# Antibody Fv designs against a transcriptional regulator

Target, a transcriptional regulator (possibly one domain of it): MSSPTEATIIRIEEDQTLRYLEGFKLVVDTLMENLIESDLVIFKMRFLEAGMTWEDVAEKLNKTTRYINSRRKVIAKRFIELKGY

Starting Fv, numbered sequentially along each chain: VH: QVQLVQSGAEVKKPGSSVKVSCKASGGTFSDYGIGWVRQAPGQGLEWVGSVVPSYGTTNYARKFQGRVTITADKSSNIAYMELTSLRFEDTAVYYCAREPTLIVPGFQPVPLYYMDVWGQGTTVTVSS VL: QSALTQPPSASGSPGQSVTISCTGTYNDDDDDDDGSWYQQHAGKVPKLMIFEVNKRPSGVPDRFSGSKSGNTASLTVSGLQAEDEADYYCSSDDDDGKTMVFGGGTKLTVL

Backbone model:
């Protein structure tokens, strides 16, 4: 049986991690609700489909690598704005 | 605020290697990338490669692929560029510079493709 | 791998305006602008003058401006002063989306 102090420390760490993950999920959900459709497609292909690289996304969408990297920048900036950085 | 201080001048023979250091002060090393740019005498700027210290991610210009290794030590705030198999054409001033980078937890870093803070440069001379 | 082409030289008289071109900055219909300009005085380190096509870092005078049309970026220096005499380099991401490239540089002379 763990000591009360050890159990309390574990609970605090788990609670802080859970709150972080819940905050992250909220930002990702809000991002997905606020991206224009073409950027949402890009985001989903890269992060929600297995094996898809940025190069794969460019190829599948028949876009240049440079176009996709420009959209990466927009998506990342939007995420940062939503998280409050 | 952020300052980049590089190691001193080097004189090297052809076929050898050189390792230049770049120490960041006045800021957090984990919030940006460190790029390396060289300039041969009388010539223009040439991007060599970069590292994002918090991720260990590196990228090298095709011309240098196979001869350059760029590393970073987060605990000391020092980045390094090592260039091997030196040739006379590698004689240049080598700069390190801060590459602002969007750091989003859970995602790969997103470079912003500009360099806003520059080190003082390190002269590397390759001569026999 | 893409190349950025600049004129090797440019000149103007004090008080005039000079525009330096940089061709090879792709026009892919994105609304995010990539492109930067650096000033380098003889014997000095480069200094960022323009980033993201048209933004100025703190401390850069507003007589330095940037723009982009099609695959050509431009740096305009208005109200030329003697201290503007320097080499100017454009830069952008390369076509691989992971690396950077610089233009060949333009030596600006103030007559």

All structures and outcomes here come from computed predictions, not from measured affinities.

## CDR-L1 and CDR-H3

Trial 1 makes three CDR-L1 edits, VL Y26W, D30Y and D32Q. VL Tyr26 rests on target Arg66, VL Asp32 grazes target Ser70, and VL Asp30 has no steady partner. The modelled interaction is essentially unchanged, so the starting design remains the parent sequence. VL Tyr30 lies against target Arg66, Tyr67, Ser70 and Arg71, but the loop's salt bridges rearrange, perhaps offsetting that packing.

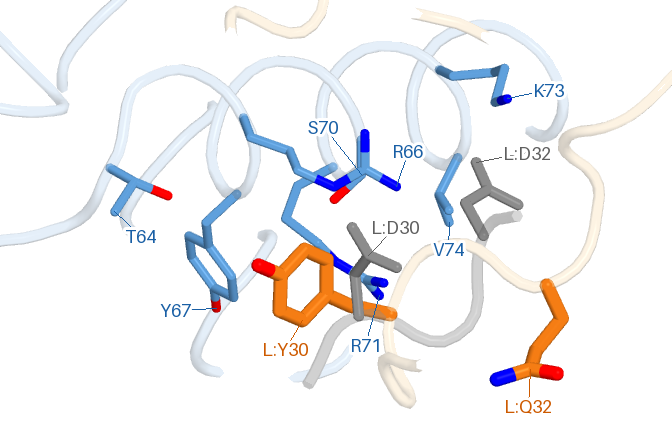
VL D30Y and D32Q near target Arg66, Tyr67, Ser70 and Arg71, with old side chains gray, new ones orange and target residues blue. Dashes in these pictures mark polar contacts in a single prediction; the text counts only contacts that most of the models share.

Trial 2 pairs VH P109I, at a CDR-H3 backbone hydrogen bond to target Arg72, with VL D31F, at a salt bridge to target Arg71. The modelled interaction holds steady. The hydrogen bond survives, needing no particular side chain, while VL Phe31 only brushes target Arg66. Extra contacts from VH Phe107 may compensate for the lost bridge.

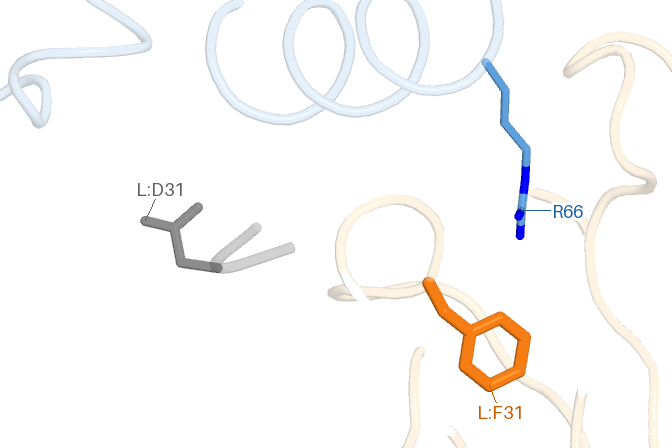
VL D31F beside target Arg66, with the old binder laid onto the new pose.

Trial 3 combines VL D30Y with VH F107M. VH Phe107 sits in an aromatic patch of target Phe24, Phe43, Phe47 and Phe79. Little changes in the modelled interaction. VH Met107 retains only target Phe47, and VL Tyr30 meets target Tyr67 and Ser70, so losses and gains may balance.

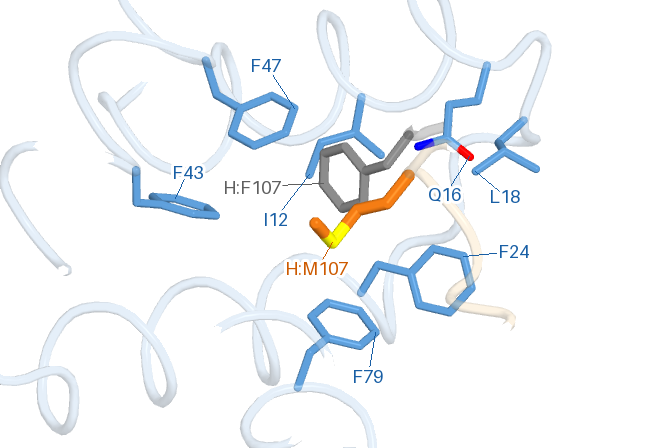
VH F107M among target Phe24, Phe43, Phe47 and Phe79.

Trial 4 introduces VH Q108F, VH Y113D and VL P57A. VH Gln108 and Tyr113 skim target Arg72 and Asn69 respectively, and VL Pro57 has no steady contact. The modelled interaction stays level. VH Phe108 remains peripheral. VH Asp113 pairs with target Lys73 as VL Asp34 lets go of it, suggesting that acids are trading partners.

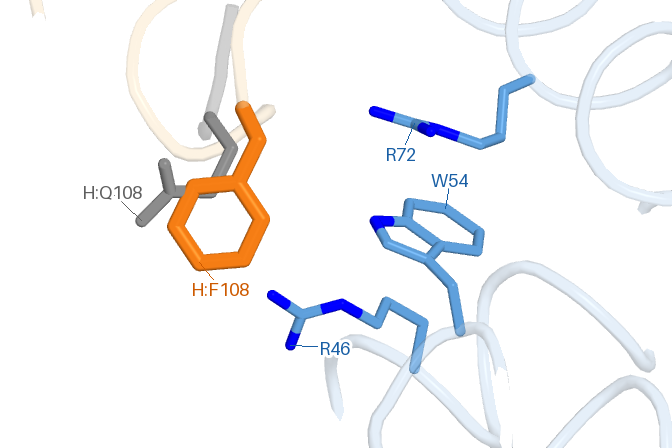
VH Q108F near target Arg46, Trp54 and Arg72.

## The flanks of CDR-H3 and the VL loops

Trial 5 tests VH L102Q, VH L112R and VL D96E. VH Leu102 covers target Ala76, Lys77 and Ile80, VH Leu112 leans on target Lys73, and VL Asp96 grazes target Thr65 and Asn69. The modelled interaction gets weaker, and no reliable pose emerges. An arginine beside target Lys73 could be repelled, though the edits cannot be separated.

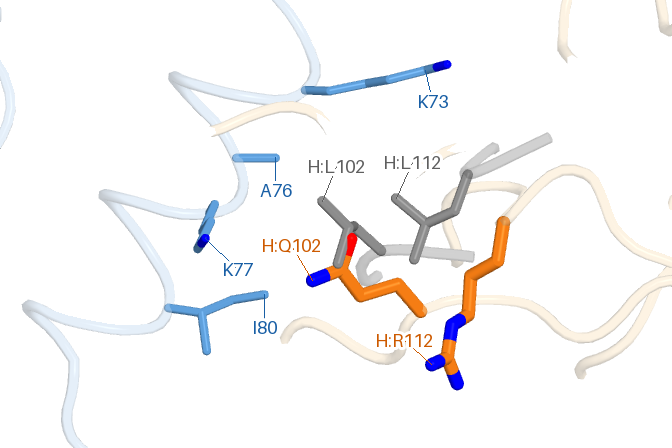
VH L102Q and L112R near target Lys73, Ala76, Lys77 and Ile80.

Trial 6 makes VH L112T and VL D32F, where the old residues touch target Lys73 and, faintly, Ser70. The modelled interaction is about the same. VH Thr112 hardly reaches target Lys73 and VL Phe32 just brushes target Arg66, so leucine's packing here seems dispensable.

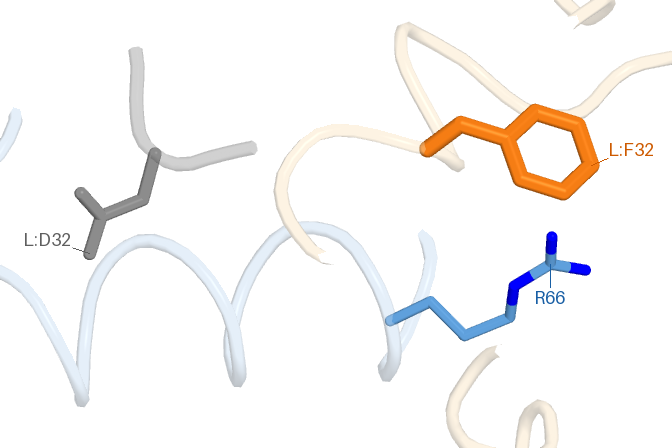
VL D32F beside target Arg66, with the old binder laid onto the new pose.

Trial 7 brings in VL Y26Q, D31W and D94Q. VL Tyr26 and, more lightly, Asp94 contact target Arg66, while VL Asp31 bridges to target Arg71. No clear change appears in the modelled interaction. The pose is too uncertain for contacts to explain this.

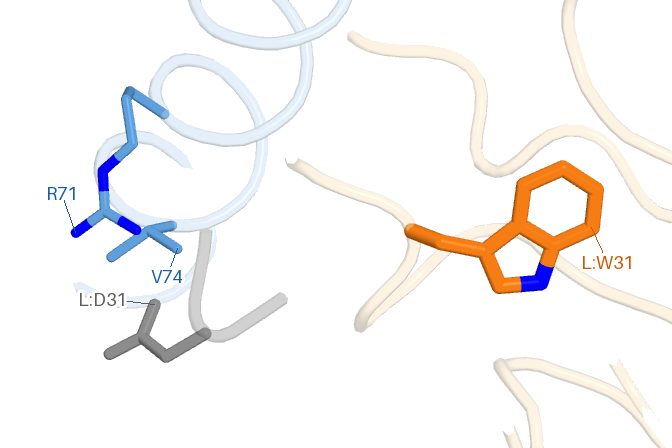
VL D31W near target Arg71 and Val74, with the variant laid onto the earlier pose.

Trial 8 applies VH L102D, VH P105D and VL D95E. VH Leu102 lies on target Ala76, Lys77 and Ile80, VH Pro105 skims target Tyr20, Phe24 and Tyr85, and VL Asp95 grazes target Thr65 and Arg66. The result is a weaker modelled interaction, without a dependable pose. Placing charges against nonpolar surface may cost too much in lost hydration.

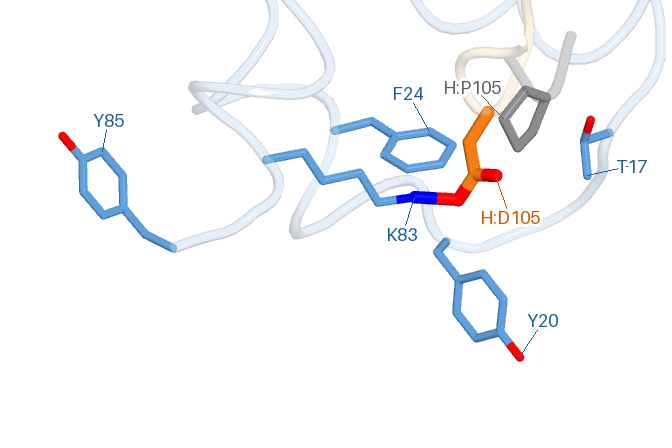
VH P105D near target Tyr20, Phe24 and Tyr85.

Trial 9 joins VH F107M, in the aromatic patch, to VL D29Q and D34T. VL Asp29 has no steady partner, and VL Asp34 bridges to target Lys73. The modelled interaction gets stronger, and this variant becomes the parent sequence. VL Gln29 packs against target Arg71, VL Thr34 hydrogen-bonds to target Lys73, and VH Met107 again holds only target Phe47. Since trial 3 also had that methionine, the VL edits are likelier contributors, perhaps by easing charge crowding in an aspartate-rich loop.

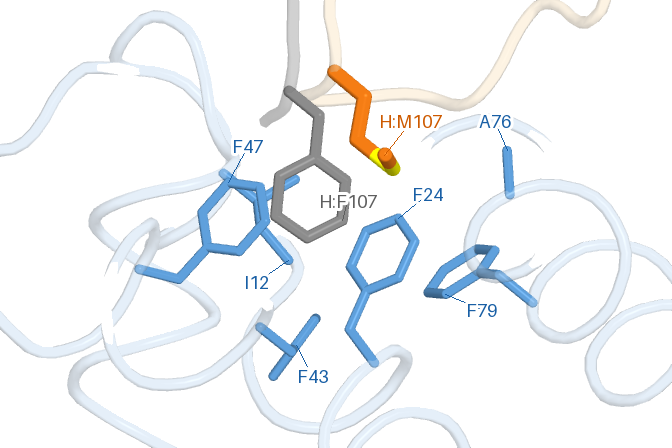
VH F107M among target Phe24, Phe43, Phe47 and Phe79.

Trial 10 alters CDR-L3 with VL D93S, D95N and G97P. VL Asp93 holds target Arg66 by a salt bridge and a backbone hydrogen bond, VL Asp95 grazes the same arginine, and VL Gly97 makes a backbone hydrogen bond with target Asn69. The modelled interaction weakens and the pose is uncertain. Losing acids near the arginine could be responsible, as could proline, which stiffens the backbone and lacks an amide hydrogen.

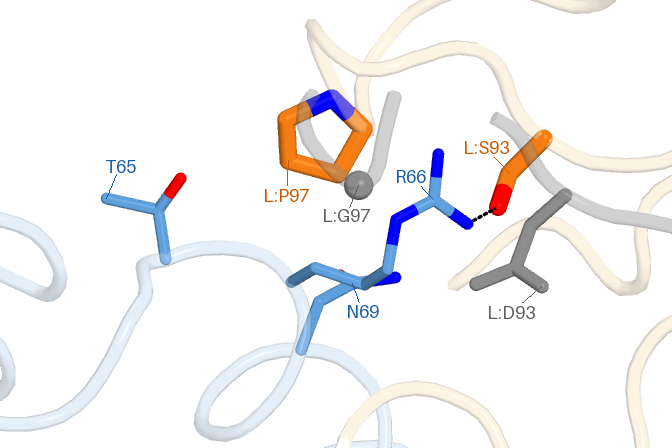
VL G97P and D93S near target Thr65, Arg66 and Asn69.

## The tip of CDR-H3 and its surroundings

Trial 11 makes VH Y55F, at a CDR-H2 position without steady contact, and VH M107F, at the methionine touching target Phe47. The modelled interaction barely moves, and the parent sequence stands. VH Phe107 reaches target Phe43, Phe47 and Phe79, yet either side chain appears adequate in this setting.

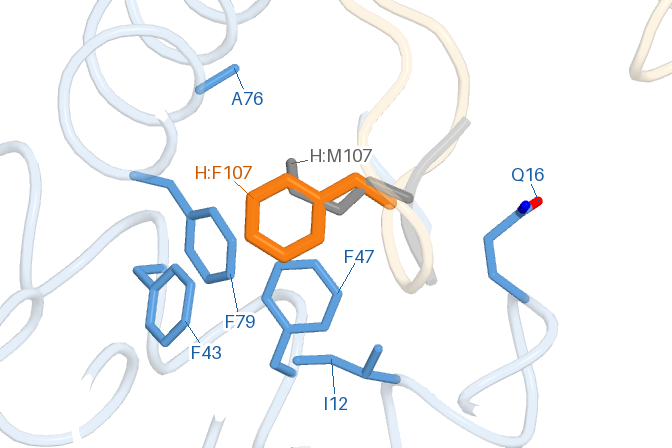
VH M107F among target Phe43, Phe47 and Phe79.

Trial 12 changes two residues lacking steady contacts, through VH I103M and G106F. A stronger modelled interaction follows, and both edits enter the parent sequence. VH Phe106 nestles among target Phe24, Phe43, Phe47 and Phe79, while VH Met107 gains target Trp54 and VH Pro105 gains target Phe79. VH Met103 only grazes target Ile80, so burial of the new ring is the likelier cause, though it is not tested alone.

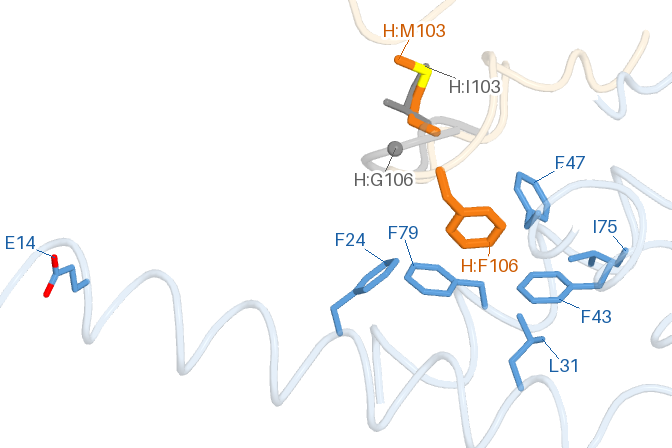
VH G106F and I103M near target Phe24, Phe43, Phe47 and Phe79.

Trial 13 combines VH L102N, VH Q108G and VL Y26W. VH Leu102 covers target Ala76, Lys77 and Ile80, VH Gln108 has a backbone hydrogen bond with target Arg72, and VL Tyr26 rests on target Arg66. The modelled interaction strengthens, and all three edits carry forward. Each edited position makes less contact, with VH Asn102 keeping only target Ile80. However, VH Met107 gains target Arg72 and Ala76, and VH Val110 also reaches that alanine. Glycine's flexibility may let the loop settle closer.

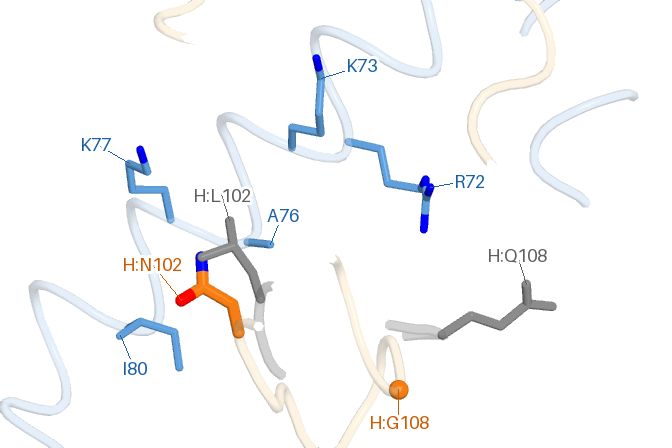
VH L102N and Q108G near target Arg72, Ala76, Lys77 and Ile80.

Trial 14 tests VH F106K, VL D30W and VL D31Q. VH Phe106 fills the aromatic patch, VL Asp30 bridges to target Arg66, and VL Asp31 has a backbone hydrogen bond with target Arg71. The modelled interaction gets much weaker. VH Lys106 retains only target Phe47 from the patch and adds a backbone hydrogen bond with target Arg46, while both VL bonds disappear. A charge probably suits the patch poorly, though the VL edits may share the cost.

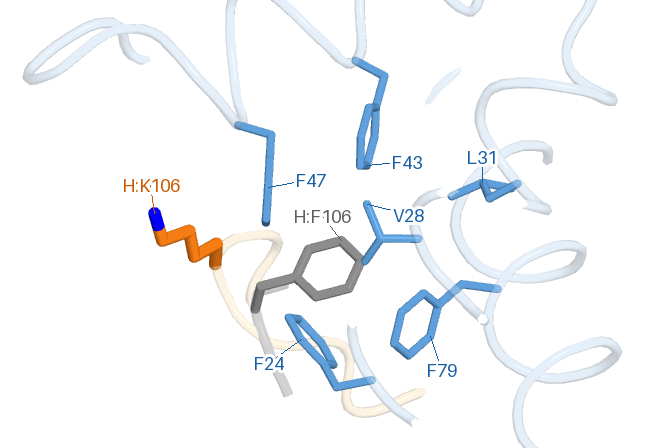
VH F106K among target Phe24, Phe43, Phe47 and Phe79.

Trial 15 pairs VH V104P with VH L112G. VH Val104 packs against target Ala76, Phe79 and Ile80, and VH Leu112 now just brushes target Lys77. The modelled interaction weakens sharply. VH Pro104 loses target Phe79, VH Gly112 has no steady partner, and several VL bonds to target Arg66 and Lys73 vanish. Changing the backbone's freedom at both sites may shift the wider fit.

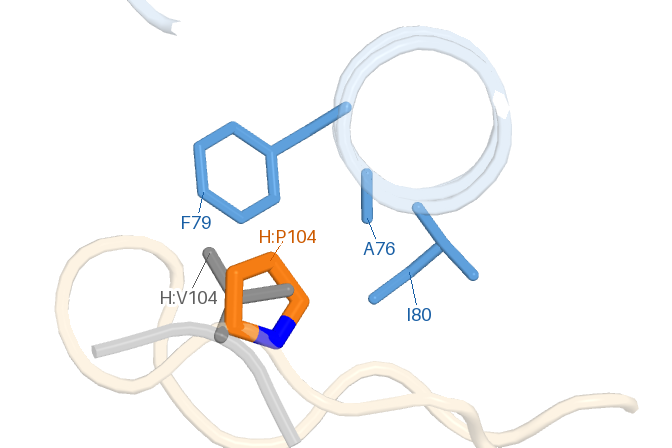
VH V104P against target Ala76, Phe79 and Ile80.

Trial 16 makes VH F106N, VH P109S and VL D33Y. VH Phe106 occupies the aromatic patch, VH Pro109 skims target Arg72, and VL Asp33 bridges to target Lys77. The modelled interaction is far weaker, with no trustworthy pose. As in trial 14, the ring and VL acidity are lost together, and either could matter.

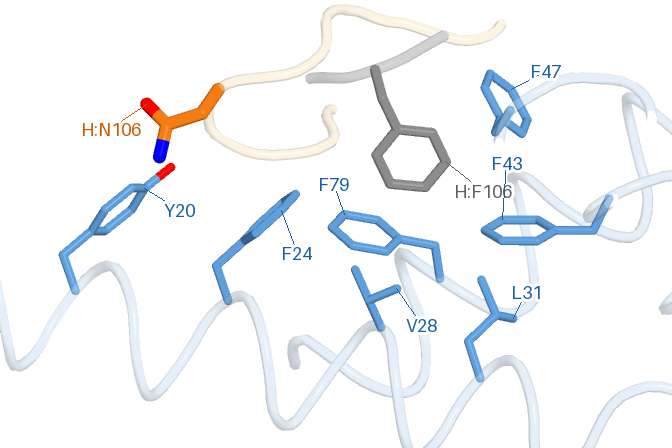
VH F106N near target Phe24, Phe43, Phe47 and Phe79, with the variant laid onto the earlier pose.

## What this target wants from a binder

The best design comes from trial 13, with a confidently predicted interface and a far stronger modelled interaction than the start. It carries VH L102N, I103M, G106F, F107M and Q108G, plus VL Y26W, D29Q and D34T.

Final sequence: VH: QVQLVQSGAEVKKPGSSVKVSCKASGGTFSDYGIGWVRQAPGQGLEWVGSVVPSYGTTNYARKFQGRVTITADKSSNIAYMELTSLRFEDTAVYYCAREPTNMVPFMGPVPLYYMDVWGQGTTVTVSS VL: QSALTQPPSASGSPGQSVTISCTGTWNDQDDDDTGSWYQQHAGKVPKLMIFEVNKRPSGVPDRFSGSKSGNTASLTVSGLQAEDEADYYCSSDDDDGKTMVFGGGTKLTVL

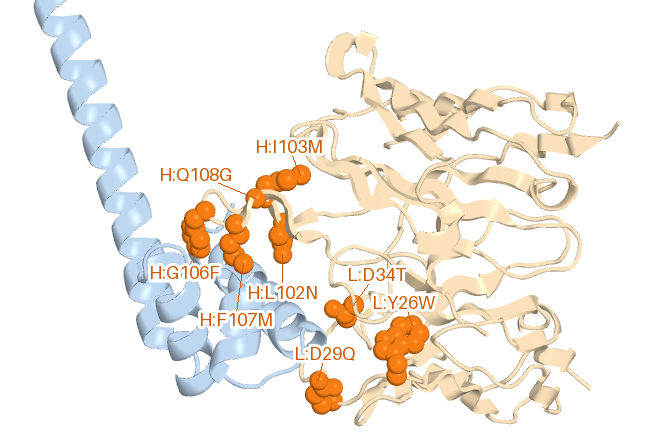
The final complex, with the target pale blue, the binder pale orange and side chains that differ from the start as orange spheres.

The predictions favor a nonpolar CDR-H3 tip. VH Phe106 occupies the patch of target Phe24, Phe43, Phe47 and Phe79, supported by VH Val104, Pro105, Met107 and Val110, which extend the packing to target Trp54, Ile75, Ala76 and Ile80. Small residues, such as VH Asn102 and Gly108, can flank the tip.

They also favor well-placed acids facing the target's basic helix: VL Asp30, Asp93 and Asp95 at target Arg66, VL Asp32 and Asp93 at target Lys73, and VL Asp33 and Glu52 at target Lys77. Neutral polar residues suit VL positions 29 and 34, and adding aromatics to CDR-L1 shows no clear benefit on its own.

The predictions argue against polar or charged residues at VH 105 and 106, arginine at VH 112, proline at VH 104 together with glycine at VH 112, and stripping acids from CDR-L3 while adding proline. Each of these cautions rests on edits made in combination.